Mutating a nanobody against a TetR family regulator

The target is a putative TetR family transcriptional regulator from Eubacteriales.

Target sequence: MPKCYSERERAYIRQRLKEEAGKCIAQYGIRRTTVDEIVKRVKIPKGTFYLFYQSKELLLFEAILEQHDLIERKLYESVSGIDLSAVTADQLTDIIFGFFKMSAEMPVLKVLNSDEIELLARKLPQEVLEQHLGDDNAMTEKVLSLLPVKPGVDFQVFTAAFRSLYFSTLHREEIGEENYDEALRLLIYGLVTQLI

Starting nanobody sequence: EVQLQASGGGLVQPGGSLRLSCAASGIILSRYLNSWYRQAPGKQREVVATILPDGRTNYQDSVEGRFTISRDMAKNTVYLQMNSLKPEDTAVYFCNAEKFSLIILDYWGQGTQVTVSS

Predicted structure:
């Protein structure tokens, strides 16, 4: 049954919804996570869920972005004490390698693949995508602007290259578990020496 | 819907100038990395200039000092001022807006032809 909620109560319910959605995604994946299971875990009526989110997909997207935001904040914090204008290729490689290792071990991100993320995104209004992704990307773009980037860098190509390496973290067993970390670091270094 | 409209191409003599414009609707262009690319017949597309959200710029060596990328936030438009044009600058020029994100946000304008006659 819907009721009038204070701002504090609304913030608490949103946080609980995102927490339980993240646990469901980690346990079942995106496709098998249901509103019924989430509201059962949060202990609210199903109708109350729709006061906060128009759809399951909006909630699941925000839960995924929250995990991605955490990683981006940690990346920003890890470089905030470093003079990025004078960073070496080895230093930048170590930073990026650490970011990939941390991302690959987060429960929500570990069980996802690009197909599920893309399917989820297609169900979202464009305005919602722009609002949420705009906030998430500001820190990454600030870091990029501080790096001693070589003249003529094609940021489109580097974005695709790093994304390809990120997706490979989801397939480390197929690629070769015992050599994967060393291979990943080698590839990151190869990209970094062409970037800075 | 997101649209990027590139314009300002044309035919010029060597040493001449052109100003390309890329007007955007459906996004706030200054929140994106904005780049100009060019593609000559039979060649790979190449980046010419990039302006980051904070205003810093990056240029290909062959155009540094001759080309200037800029934007007008009020008009939601990115420009490429091309001076001292050479025959090797002849290409179709494309504008691009990109964000690095979990979901690919990548928008392209249609090409505008620049021809520098020798």
């Amino acid at each position: 049954m819907p009721k009038c909620y204070s701002e504090r109560e609304r913030a608490y319910i949103r946080q609980r919804l995102k927490e339980e959605a993240g646990k469901c995604i980690a346990q079942y994946g995106i496709r098998r996570t249901t509103v019924d299971e989430i509201v059962k875990r949060v202990k609210i009526p199903k109708g109350t869920f729709y006061l906060f989110y128009q759809s399951k997909e909006l909630l699941l997207f925000e839960a995924i972005l929250e995990q991605h935001d955490l990683i981006e904040r940690k990346l920003y914090e890890s470089v905030s004490g470093i003079d990025l204008s004078a960073v070496t290729a080895d230093q930048l490689t170590d930073i990026i390698f650490g970011f990939f290792k941390m991302s690959a071990e987060m429960p929500v991100l570990k069980v996802l693949n690009s197909d599920e993320i893309e399917l989820l995104a297609r169900k979202l209004p464009q305005e919602v995508l722009e609002q949420h992704l705009g906030d998430d990307n500001a820190m990454t773009e600030k870091v990029l602007s501080l790096l001693p980037v070589k003249p003529g860098v094609d940021f489109q190509v580097f974005t695709a290259a790093f994304r390809s390496l990120y997706f490979s973290t989801l397939h480390r067993e197929e690629i070769g578990e015992e050599n994967y970390d060393e291979a990943l670091r080698l590839l990151i270094y190869g990209l970094v020496t062409q970037l800075i | 819907e997101v649209q990027l409209q590139a314009s300002g191409g044309g035919l010029v003599q060597p040493g001449g100038s052109l100003r390309l414009s890329c007007a955007a609707s459906g996004i706030i262009l200054s929140r994106y990395l904005n780049s100009w690319y060019r593609q000559a017949p039979g060649k790979q597309r190449e980046v010419v200039a990039t302006i980051l959200p904070d205003g810093r710029t990056n240029y290909q060596d062959s155009v540094e000092g001759r080309f200037t990328i800029s934007r007008d936030m009020a008009k939601n438009t990115v420009y490429l001022q091309m001076n001292s044009l050479k025959p090797e600058d002849t290409a179709v020029y494309f504008c691009n807006a990109e964000k690095f994100s979990l979901i690919i946000l990548d928008y392209w304008g249609q090409g505008t032809q620049v021809t520098v006659s020798s």

All structures and changes in binding described here are computed predictions, and none has been checked by experiment.

The first step mutates the binder from P to L at position 53 in CDR2 and from L to V at position 102 in CDR3. P53 only grazes target E141, while L102 rests against target H68. Our model suggests that the pair enhances recognition of the target, and this variant becomes the current lead. L53 now packs against E141, and V102 sits among target F61, L65, H68 and L112. Fuller nonpolar packing may explain the gain, though neither mutation can be credited alone.

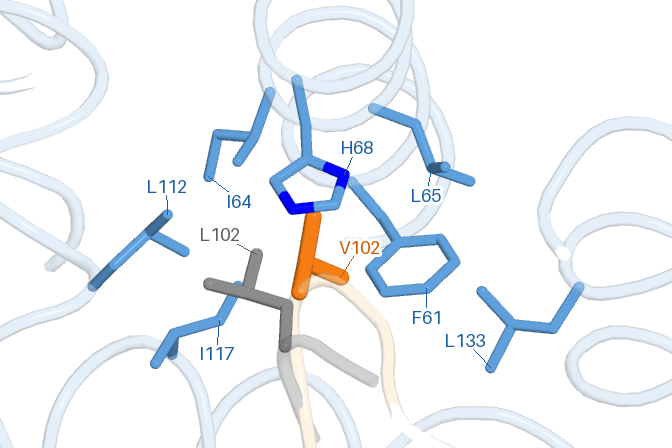
L to V at binder position 102, with the old side chain gray, the new one orange, and target residues including F61, L65 and H68 blue. The close-ups each come from a single predicted structure, whose polar contacts are dashed; the text counts only contacts that most of the models share.

The next step combines K to W at position 99 with V to L at position 102. Binder K99 touches target L133 and hydrogen bonds to its backbone, while V102 occupies the patch around L65. Once these mutations are introduced, the nanobody becomes a far weaker binder in the prediction. It cannot be placed reliably on the target, so there are no contacts to explain the loss.

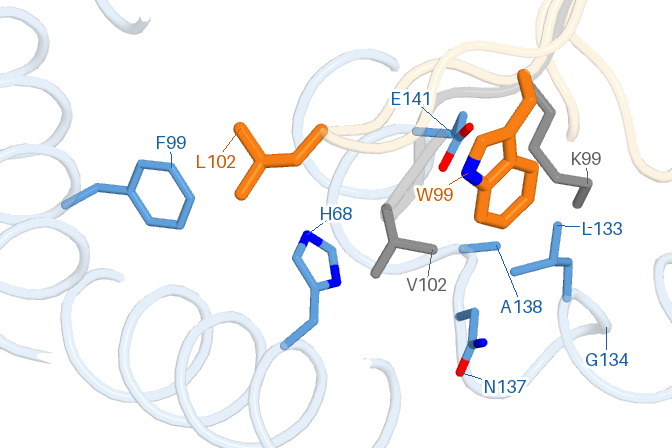
K to W at 99 and V to L at 102, overlaid on the lead's pose near target H68, L133 and N137.

Returning to the current lead, we pair L to S at position 52 with V to L at position 102. Binder L52 lies against target S145 and F155, and V102 against the L65 patch. With both mutations, the modelled association seems to deteriorate sharply. L102 still finds the patch, but S52 loses F155 and scarcely reaches S145, which binder D54 also leaves. Removing the hydrophobic side chain at 52 is the likelier cause.

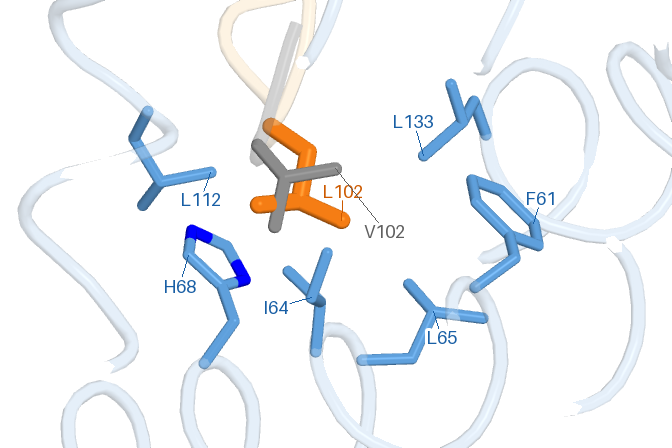
V to L at 102 beside target I64, L65, H68 and L112.

In CDR1, the next mutation is I to H at position 27, where isoleucine leans on target E130. With histidine, the nanobody is predicted to rank far below the current lead as a binder. No dependable bound structure emerges, so a need for aliphatic packing here is only a guess.

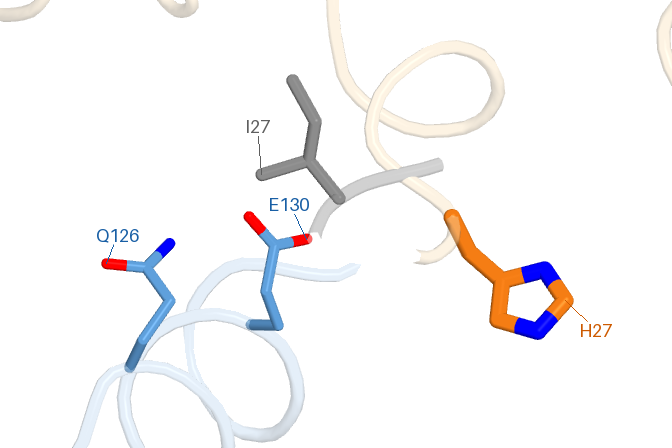
I to H at 27, overlaid on the lead's pose near target Q126 and E130.

Next come R to K at position 31 and N to K at position 96. Binder R31 forms a salt bridge with target D135, and N96 hydrogen bonds to target Q156. Our model suggests that the pair greatly hinders recognition. The lysines preserve both interactions, but Q156 loses its packing with binder Y37 and its hydrogen bond with binder E98. The longer, charged K96 may disturb the residues gathered around that glutamine.

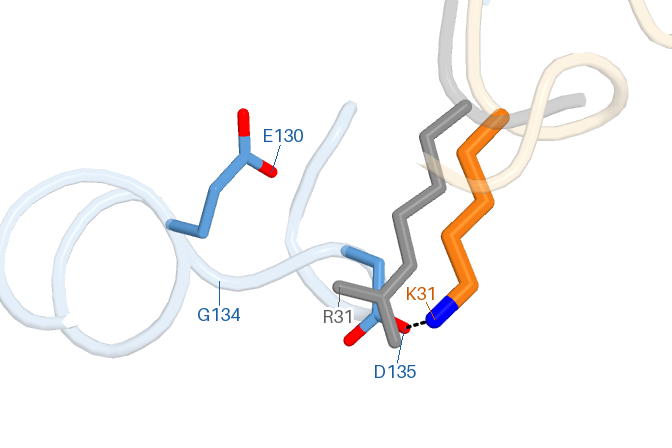
R to K at 31 beside target E130, G134 and D135.

Another step changes I to N at position 27 and L to V at position 33, CDR1 residues that contact target E130 and F155, respectively. Once both are introduced, the nanobody is expected to bind far more weakly. Its placement is uncertain. Each mutation removes nonpolar surface, which could matter at either site.

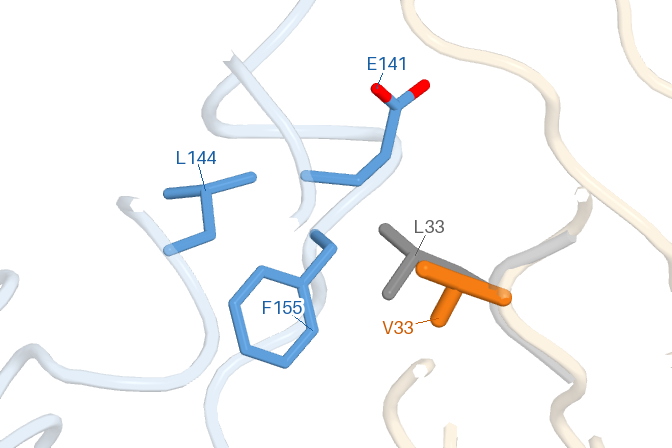
L to V at 33, overlaid on the lead's pose near target E141, L144 and F155.

In CDR3, we try D to N at position 106, where aspartate hydrogen bonds to target Q156. With this mutation, the computed association seems to improve, and the variant becomes the current lead. N106 keeps the bond, and binder E98 gains one to target T159. Asparagine is about the size of aspartate but neutral, so it may ease repulsion with E98 or the target's acidic residues while still pairing with Q156.

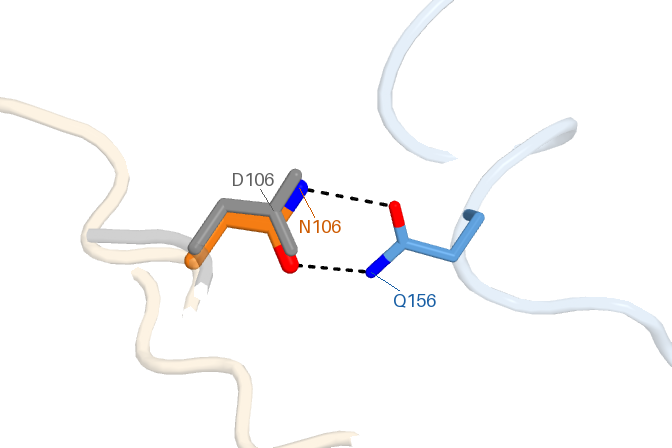
D to N at 106 beside target Q156.

The following mutation is F to L at position 100. The phenylalanine contacts target E141, L144 and T159, and its backbone hydrogen bonds to E141. With leucine, the nanobody likely ranks alongside the current lead in predicted binding, and the mutation is not kept. L100 retains the backbone bond and packs only against T159, suggesting that the aromatic ring is dispensable.

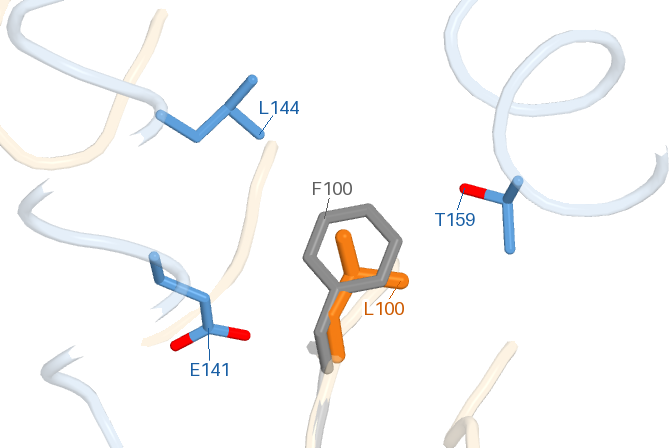
F to L at 100 beside target E141, L144 and T159.

We then try G to K at position 26, a CDR1 residue that just brushes target E130. Our model suggests that this does not appreciably affect recognition, so the glycine stays. Lysine makes equally little contact and forms no salt bridge, probably because the position lies at the rim of the interface.

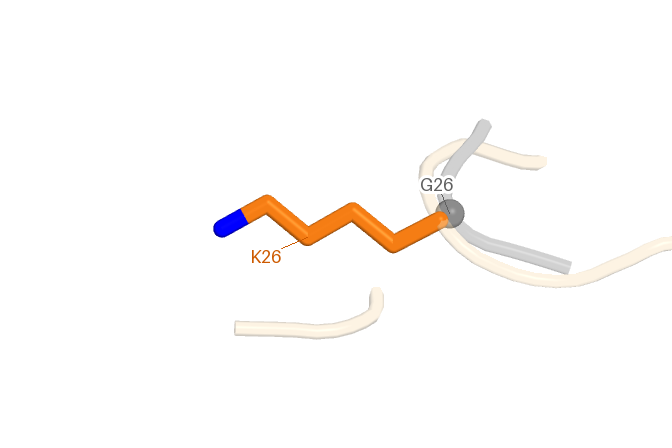
G to K at 26, with no target residue near enough to draw.

The next step joins L to P at position 33 with R to S at position 56. Binder L33 contacts target F155, while R56 touches target L146 and hydrogen bonds to the backbone of S145 and L147. Once these mutations are introduced, the nanobody becomes a much weaker predicted binder, with no trustworthy pose. Proline may distort its strand, and serine may be too short to replace arginine's bonds.

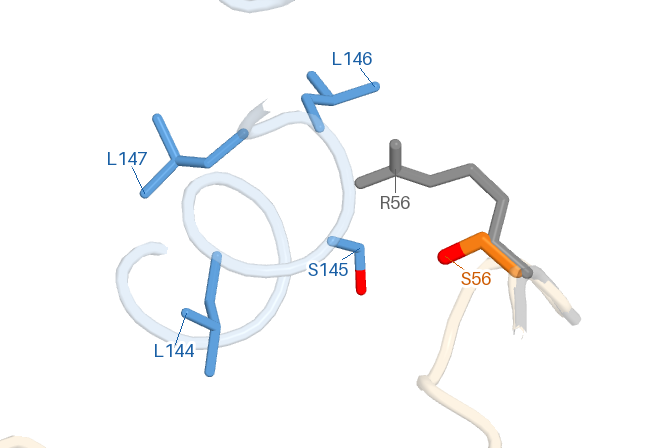
R to S at 56, overlaid on the lead's pose near target L144 through L147.

Now we change V to R at position 102, where the current lead's valine meets target F61, L65, H68 and I117. With arginine, the predicted association seems to deteriorate severely. The model settles on no clear complex, but a long, charged side chain plausibly fits poorly in this largely hydrophobic patch.

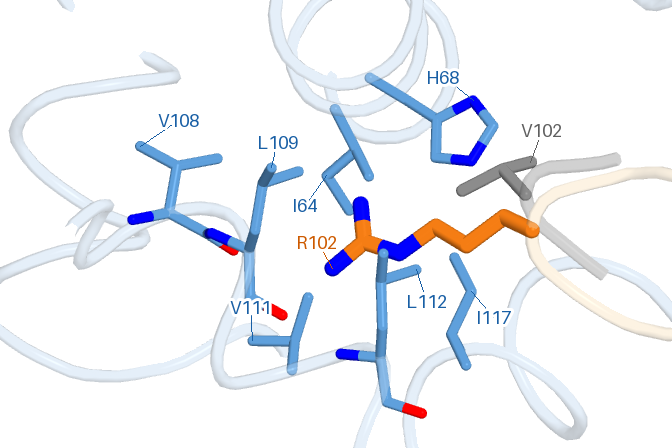
V to R at 102, overlaid on the lead's pose near target I64, H68, L112 and I117.

Next are I to M at position 27 and L to I at position 105, whose original side chains rest on target E130 and L133, respectively. With these mutations, the nanobody likely ranks far below the current lead in computed binding. I105 still contacts L133, but M27 hardly reaches E130, and binder R31 loses its salt bridge to target D135. This points to a loosened CDR1, although position 105 may contribute.

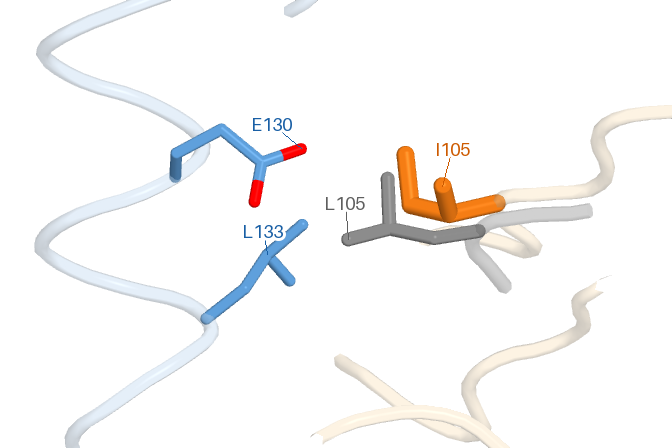
L to I at 105 beside target E130 and L133.

Another step pairs L to N at position 33 with L to F at position 53. These leucines contact target F155 and E141, respectively. Our model suggests that the pair hinders recognition. F53 spreads across target N137, E141 and K142, but N33 leaves F155, and binder E98 loses its hydrogen bonds to target Q156 and T159. The added packing apparently cannot offset these losses.

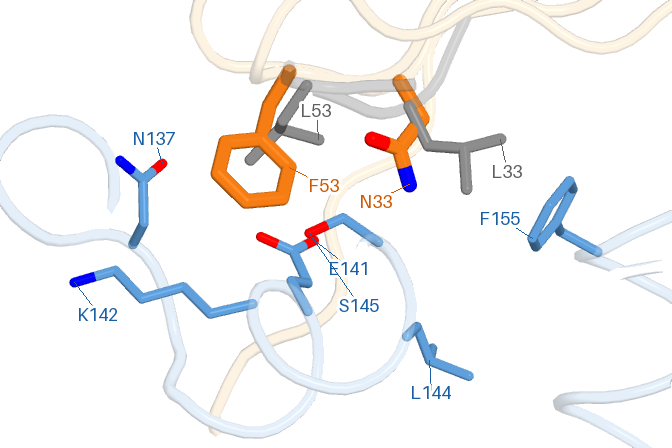
L to N at 33 and L to F at 53 near target N137, E141, K142 and F155.

We next mutate Y to W at position 32 and T to I at position 50. Binder Y32 hydrogen bonds to target E130, and T50 lies against target F155. Once both are introduced, the nanobody is predicted to become a far weaker binder. Its pose is unresolved, so loss of the tyrosine hydroxyl and crowding by larger side chains remain only possibilities.

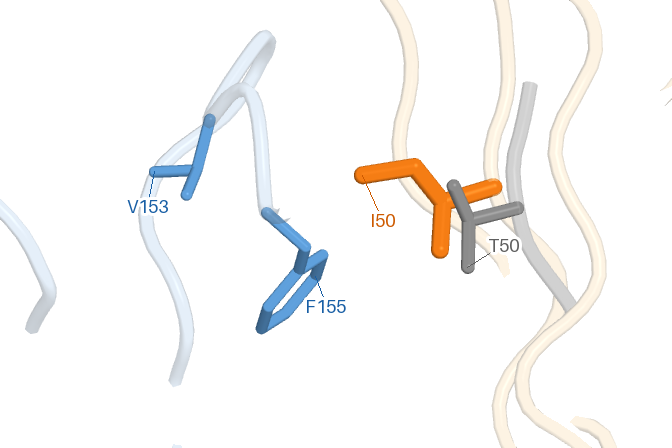
T to I at 50 beside target V153 and F155.

V to L at position 102 is now tested alone, replacing the valine that touches target F61, L65, H68 and I117. With leucine, the modelled association seems to hold, and the current lead keeps valine. L102 retains those contacts and adds target I64 and L112, so the patch appears to accept either aliphatic residue. In hindsight, the mutations at 53, 99 and 52 probably drove the first three outcomes, although the background sequence differed.

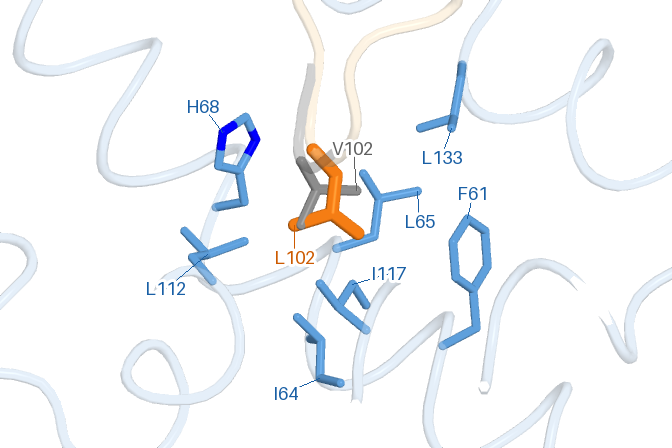
V to L at 102 among target F61, I64, L65, H68, L112 and I117.

The next step combines D to N at position 54 with E to F at position 98. Binder D54 touches target S145, and E98 hydrogen bonds to target Q156 and T159. With this pair, the nanobody likely ranks above the current lead in predicted binding, and it takes that place. N54 adds a hydrogen bond to the S145 backbone, while F98 packs against Q156 and T159, although binder Y37 and W108 lose their packing with Q156. An amide can donate a bond that aspartate cannot, and a phenyl ring covers surface without burying a charge, so either mutation could be responsible.

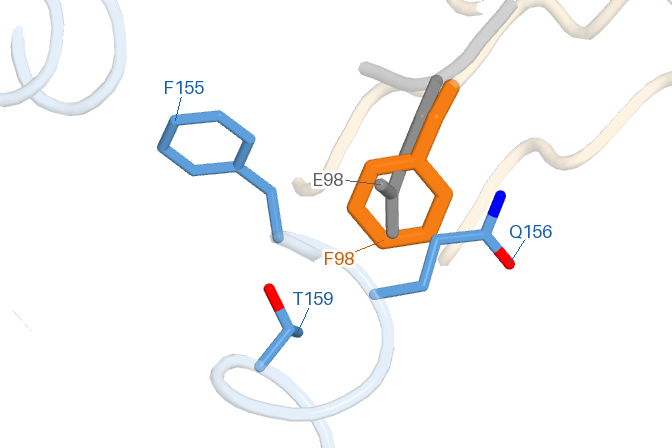
E to F at 98 beside target F155, Q156 and T159.

We then try R to L at position 31 with V to N at position 102. Binder R31 now contacts target G134, and V102 meets target F61, I64, L65, H68 and L112. Our model suggests that these mutations hinder recognition, and they are dropped. L31 only skims target E130 and L133, and binder Y32 loses its bond to E130. N102 gains a hydrogen bond to target D69 but gives up F61, I64 and L112. Both the CDR1 disturbance and the lost hydrophobic packing may contribute.

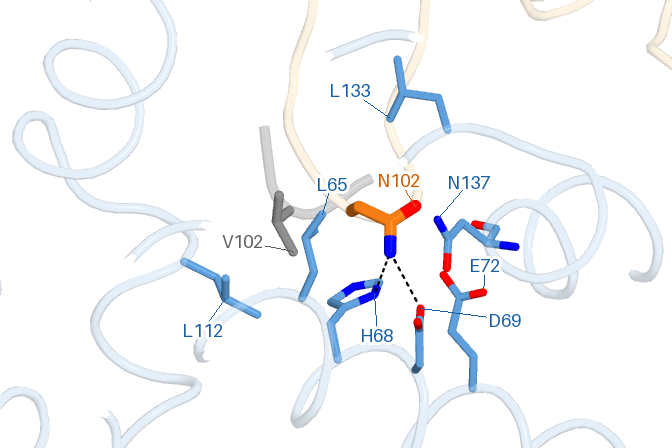
V to N at 102 beside target L65, H68, D69 and L112.

The best design overall carries L53, N54, F98, V102 and N106. It has a confidently modelled interface and ranks far above the starting nanobody in predicted binding.

Final sequence: EVQLQASGGGLVQPGGSLRLSCAASGIILSRYLNSWYRQAPGKQREVVATILLNGRTNYQDSVEGRFTISRDMAKNTVYLQMNSLKPEDTAVYFCNAFKFSVIILNYWGQGTQVTVSS

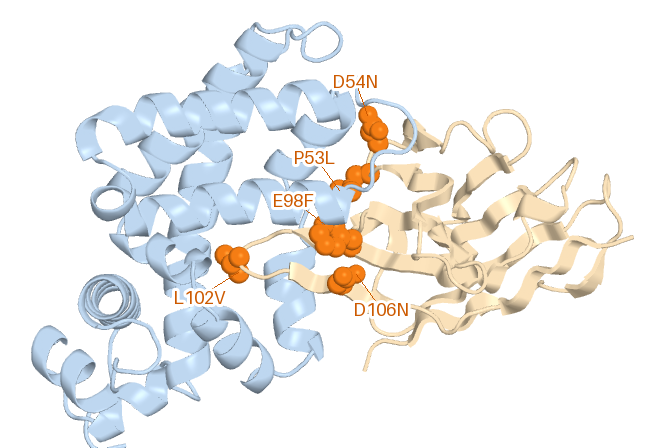
The final complex, with the target pale blue, the binder pale orange and side chains that differ from the start as orange spheres.

Against this target, the predictions favor an aliphatic residue, valine or leucine, at binder position 102 for the helical patch around target F61, L65 and H68. They favor keeping binder L33 and L52 against target F155, I27 and Y32 against target E130, and R56 on the backbone near target S145, though much of that evidence comes from paired mutations. Binder N58, Y59 and I103 also carry the modelled interface but were never varied.

Around target Q156, the predictions favor neutral binder side chains: asparagine at 96 and 106, and phenylalanine at 98 when paired with asparagine at 54 beside target S145. Leucine at 53 appears to suit target E141, while binder positions 26 and 100 show some tolerance. The predictions argue against charged or polar residues at 102, polar replacements for the leucines on F155, replacing I27, and probably lysine at 96 or tryptophan at 99.